Designing a minibinder against a bacterial acylphosphatase

How can one small protein satisfy both oily and charged chemistry? This site on a bacterial acylphosphatase sets loops rich in phenylalanine beside a helix rich in arginine. The rings favor shelter from water, while the arginines need water or polar partners.

The target sequence is: MKRLEAKAFGIVQGVFYRAFARRHARTLGITGTVRNLEDGSVEVIAEGDPALLIEFLGKLKEGSFFSKVQNIQAEYKESTGGFSGFNIEG

The starting binder, a helical protein of 94 residues, is: EEIELTEEQYEKLAEWLKENSPELYNELRAMTLEQLKEFGGKIAEKYGYNFLESFMRRIKRLLRESGEYDEDDIDDYAFMAAKEFFKKFVERNR

Every structure and binding effect described here, however plausible, comes from computation rather than measurement. Each design is compared with the template, the best binder so far, which at first is the starting sequence. Mutations are always in the binder.

What happens with E45→L and E53→Y, when E45 lies against the target's I11 and E53 has no lasting contact? Predicted binding is about the same, and the template stays. Leucine seems a natural partner for isoleucine, but the modelled placement is too uncertain to show whether they meet.

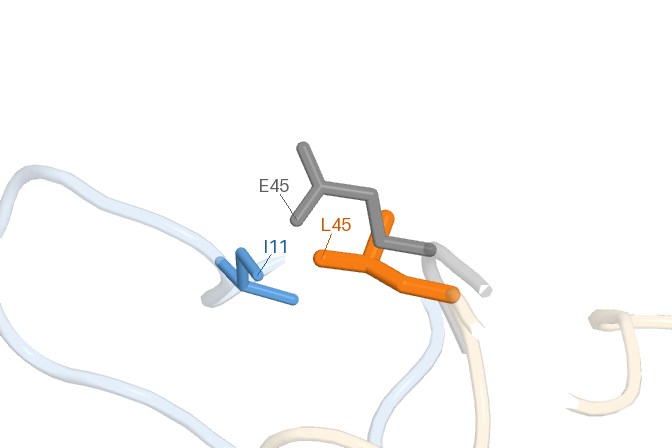
E45→L near the target's I11, with the old side chain gray, the new one orange and target residues blue. The close-ups each come from a single predicted structure, whose polar contacts are dashed; the discussion ignores those that don't recur across predictions.

What about F55→M, where the ring grazes the target's F66, together with D73→E, at a loop position with no steady partner? The pair is predicted to be tolerated, without gain, and is not kept. Both mutations preserve general chemical character, which may explain this, though no reliable geometry emerges.

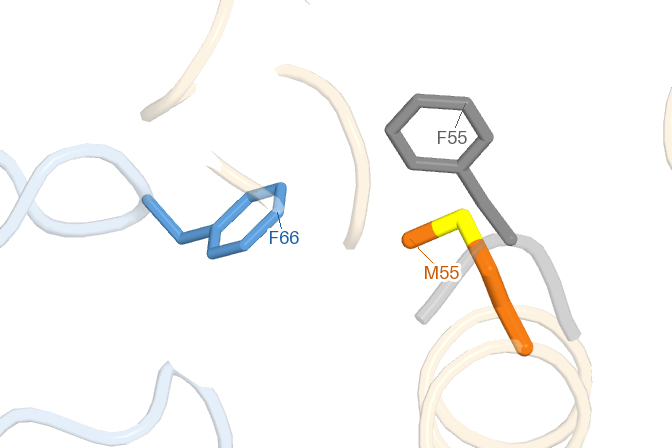
F55→M beside the target's F66.

The binder's F86 rests against the target's F65 and F66, so what does F86→L do? Computed binding hardly changes, and phenylalanine stays. Another hydrophobic residue may serve here, but leucine's contacts cannot be assigned with confidence.

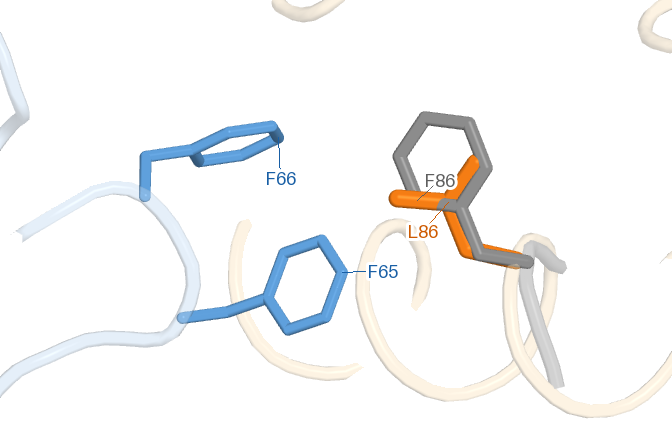
F86→L, laid onto the template's pose, with the target's F65 and F66.

L52 touches the target's V15, F16 and F66, while Y77 has no steady contact. How do L52→A and Y77→L fare? Together they are predicted to diminish binding. The binder's position is uncertain; alanine could leave a hydrophobic gap, although Y77→L may also contribute.

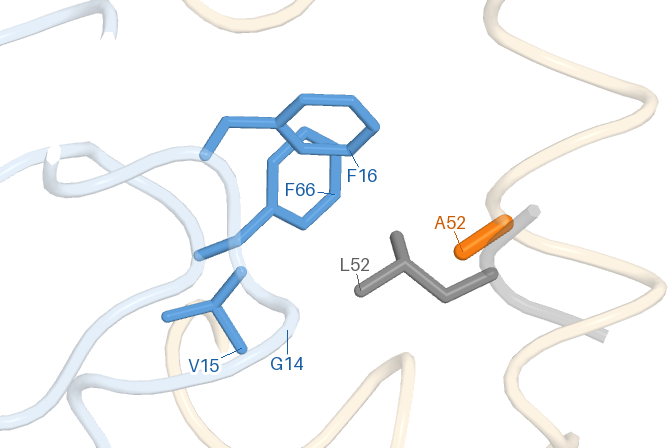
L52→A with the target's G14, V15, F16 and F66.

Suppose the same leucine undergoes L52→H, and the unpartnered loop aspartate D73→S? This design is computed to be unfavorable and has no dependable docking arrangement. A polar ring may suit those oily neighbors poorly, but the two effects cannot be separated.

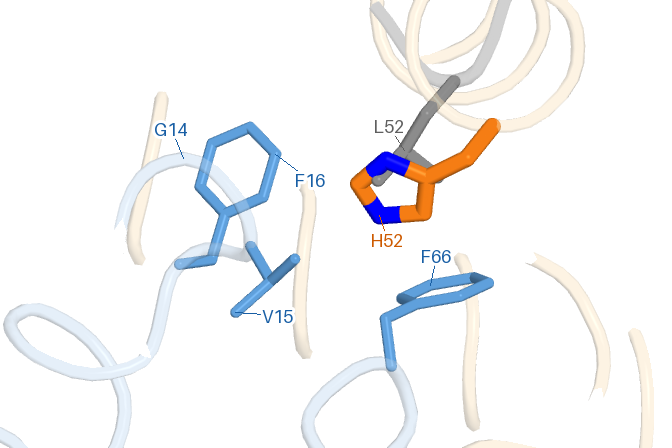
L52→H with the target's G14, V15, F16 and F66.

What follows from E45→Q, beside the target's I11, combined with F86→Y, against its F65 and F66? Binding is predicted to diminish. Tyrosine's hydroxyl could be costly to bury among rings, though with two mutations and an unresolved placement this is conjecture.

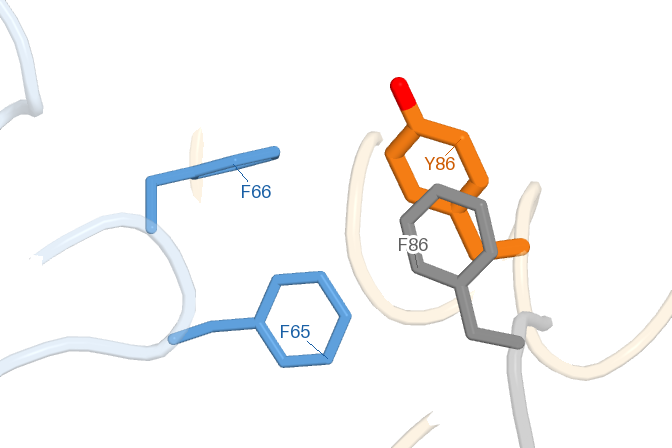
F86→Y with the target's F65 and F66.

G41 forms a backbone-to-backbone hydrogen bond with the target's F65, and M80 just brushes its R23. What do G41→T and M80→Q bring? The combination is predicted to be damaging, so the starting binder remains the template. No trustworthy geometry is available, but a branched side chain replacing glycine might crowd the close approach of the backbones.

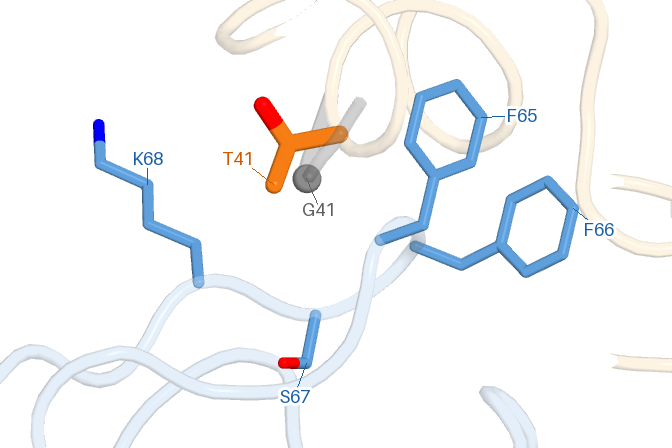
G41→T with the target's F65, F66, S67 and K68.

Now take D76→E and K83→Q, where the aspartate touches the target's R23 and the lysine its F65. What is the result? The pair is predicted to boost binding and becomes the template. E76 lies against the target's A19 and R23 and forms salt bridges with its R22 and R26, while Q83 still touches F65. Elsewhere, the binder's E1 pairs with R23, and its D73 with R22 and R26. Glutamate's longer reach probably suits the arginines, and removing a lysine may ease repulsion, so neither mutation can take sole credit.

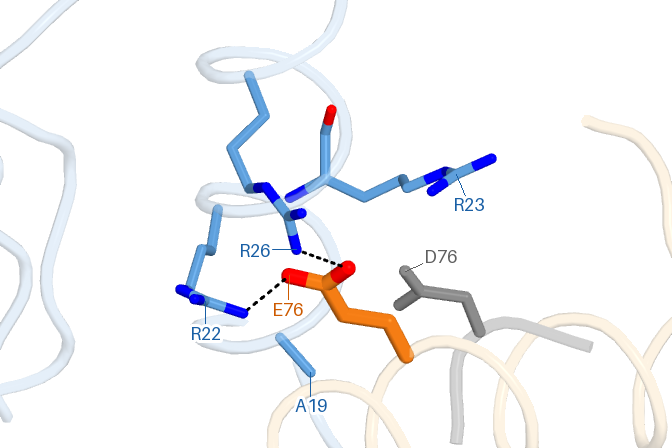
D76→E with the target's A19, R22, R23 and R26.

M56 spans the target's F16 and F66. What comes of M56→T? The mutation is computed to be unfavorable. Threonine keeps F16 but loses F66, and the binder's L52 and E76 part from the target's V15 and A19, respectively. The shorter side chain apparently cannot bridge the rings.

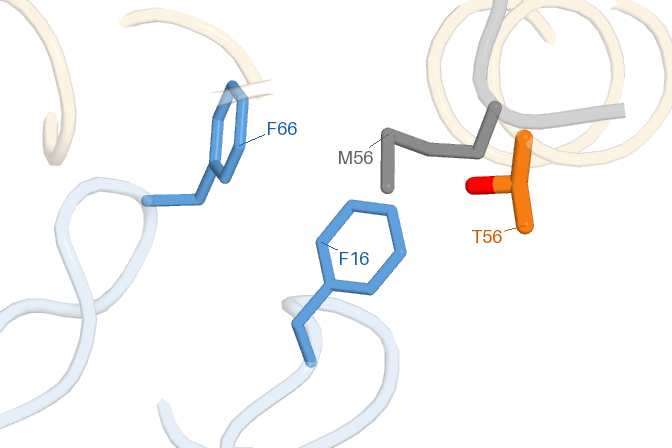
M56→T with the target's F16 and F66.

In this template, L52 touches the target's V15 and F66, and Q83 its F65. How does L52→A behave alongside Q83→E? Predicted binding diminishes sharply, and the binder's placement becomes unclear. Both designs with alanine here fare poorly, suggesting a need for bulk, but a negative charge beside F65 could also be costly.

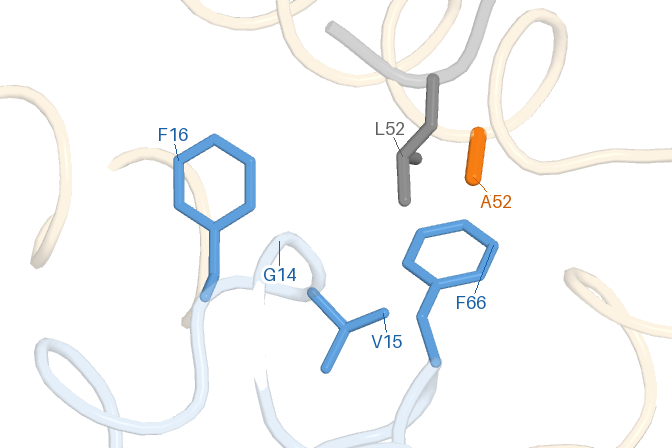
L52→A with the target's G14, V15, F16 and F66.

And what does L52→I alone do at that contact with V15 and F66? It is predicted to be advantageous and enters the template. Isoleucine touches only F66, yet the binder's I43 gains the target's F65, F55 gains F66, and F79 gains R23, while A82 loses F66. Moving the branch toward the backbone may let neighboring side chains settle more closely.

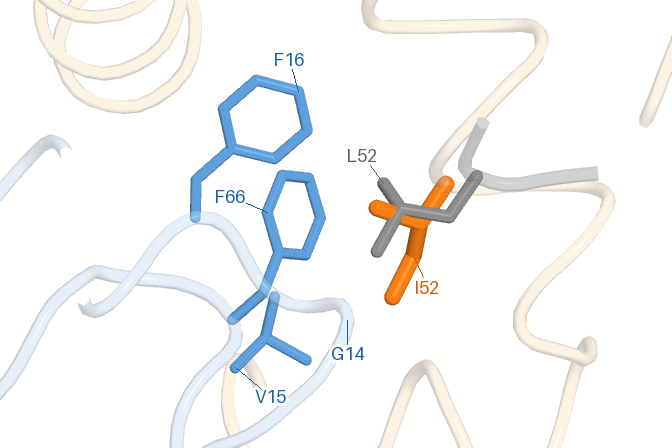
L52→I with the target's G14, V15, F16 and F66.

E1 forms a salt bridge with the target's R23, and F79 now lies against its A19, F20 and R23. What should we expect from E1→D with F79→H? They are predicted to boost binding greatly, and both are carried forward. D1 retains the salt bridge. H79 touches the target's F16, F20 and S64 and hydrogen-bonds to the backbone of its F65. The binder's D72 gains a backbone hydrogen bond to R22 and A82 regains F66, though I43 loses F65. Histidine plausibly helps by combining ring packing with a polar bond unavailable to phenylalanine, but its contribution is not isolated.

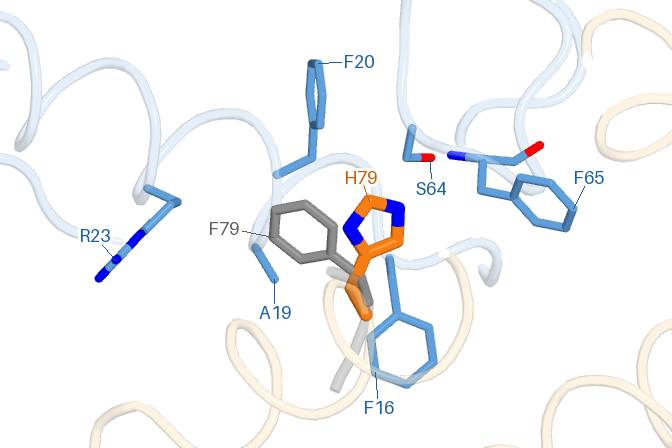
F79→H with the target's F16, A19, F20, R23, S64 and F65.

With I52 resting on the target's F66, what does I52→M offer? It is predicted to be severely damaging. Methionine reaches V15 as well as F66, and the binder's E76 gains a hydrogen bond to the backbone of R23. However, the binder's F55 loses F66 and its H79 loses F20. The longer chain may unsettle the surrounding packing, so shape appears to matter as well as hydrophobicity.

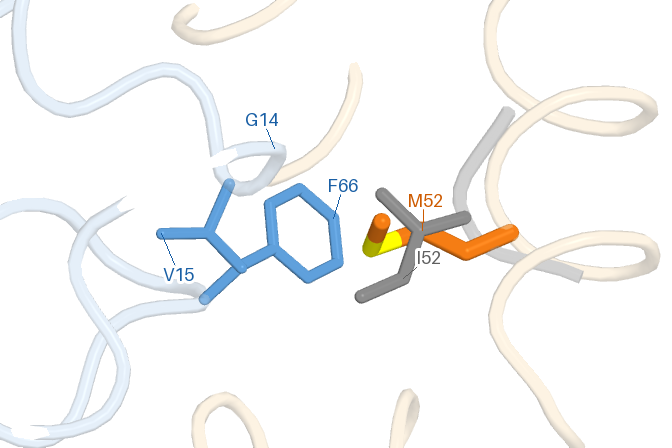
I52→M with the target's G14, V15 and F66.

How does M56→I affect the methionine's span between the target's F16 and F66? The mutation is computed to be strongly unfavorable. Isoleucine holds only F16, and the binder's F55 also loses F66. Threonine showed the same shortfall in reach, suggesting that this position needs a long, unbranched chain.

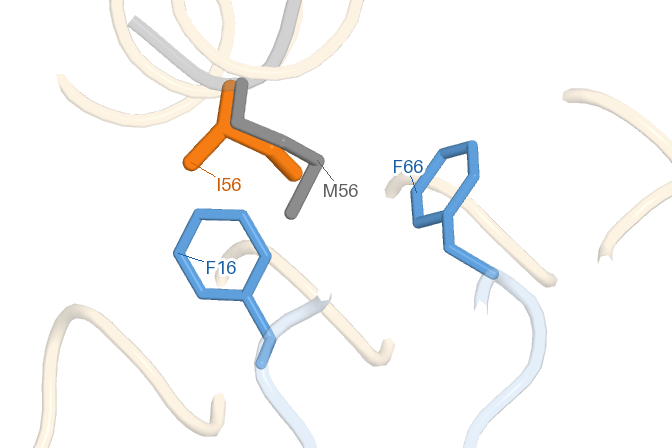
M56→I with the target's F16 and F66.

Y49 covers the target's I11 and G14. Where does Y49→N lead? Binding is predicted to diminish. Asparagine only skims the target's Q13, G14 and V15; the binder's I52 gains F16, but its D1 loses the salt bridge to R23. A broad ring probably covers this loop better than a small amide.

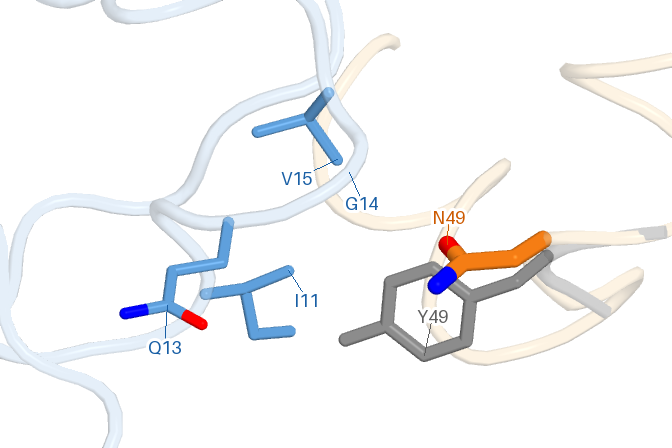
Y49→N with the target's I11, Q13, G14 and V15.

What of G41→P and F86→M, when the glycine hydrogen-bonds to the target's F65 and the phenylalanine touches its F65 and F66? The pair is computed to be unfavorable and is not adopted. P41 meets the target's S67 and K68 without the backbone bond, M86 keeps only F65, and the binder's Y49 gains V15. Proline has no amide hydrogen to donate and, like threonine, adds bulk where glycine had none, but the lost F66 contact may matter too.

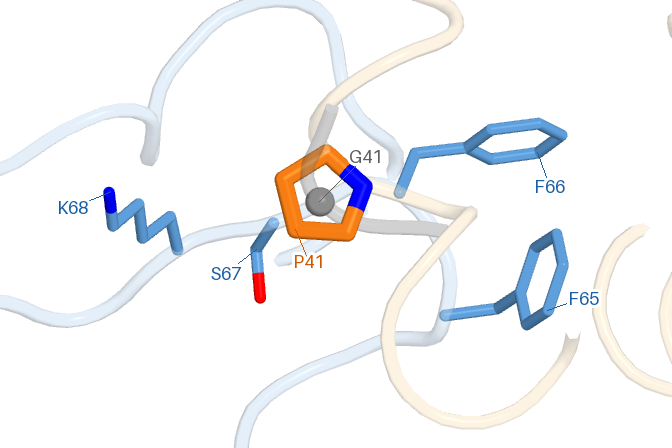
G41→P with the target's F65, F66, S67 and K68.

The best design overall carries E1→D, L52→I, D76→E, F79→H and K83→Q. It is predicted to bind far better than the starting binder, with a confidently modelled interface.

Its sequence is: DEIELTEEQYEKLAEWLKENSPELYNELRAMTLEQLKEFGGKIAEKYGYNFIESFMRRIKRLLRESGEYDEDDIDEYAHMAAQEFFKKFVERNR

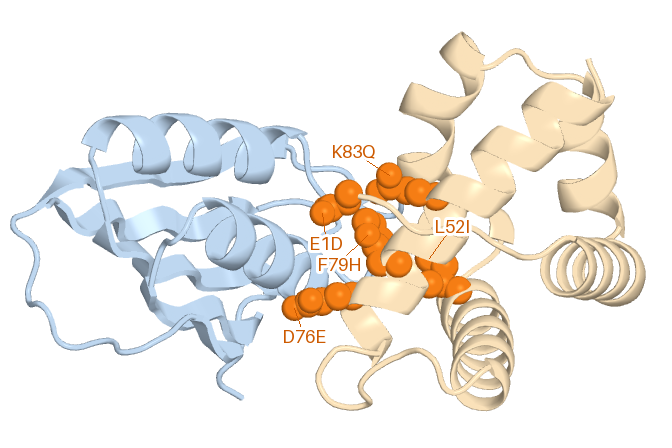
The final complex, with the target pale blue, the binder pale orange and side chains that differ from the start as orange spheres.

What, then, does this target want? The predictions favor a fitted hydrophobic surface around its F16, F65 and F66: branched isoleucine at binder position 52, long methionine at 56 and phenylalanine or perhaps leucine at 86, supported by L36, I43, F55 and A82. They favor a broad ring at 49 over the target's I11 and G14, and glycine at 41 and histidine at 79 to bond with the backbone of its F65. Facing its R22, R23 and R26, they favor acidic residues at 1, 73 and 76, with neutral glutamine at 83 beside F65, though the evidence for 41, 79 and these polar positions comes from paired mutations.

The predictions argue against short, branched residues at 56, methionine at 52 and a small amide at 49. More tentatively, they discourage alanine or histidine at 52, added bulk at 41, glutamate at 83, and tyrosine or methionine at 86.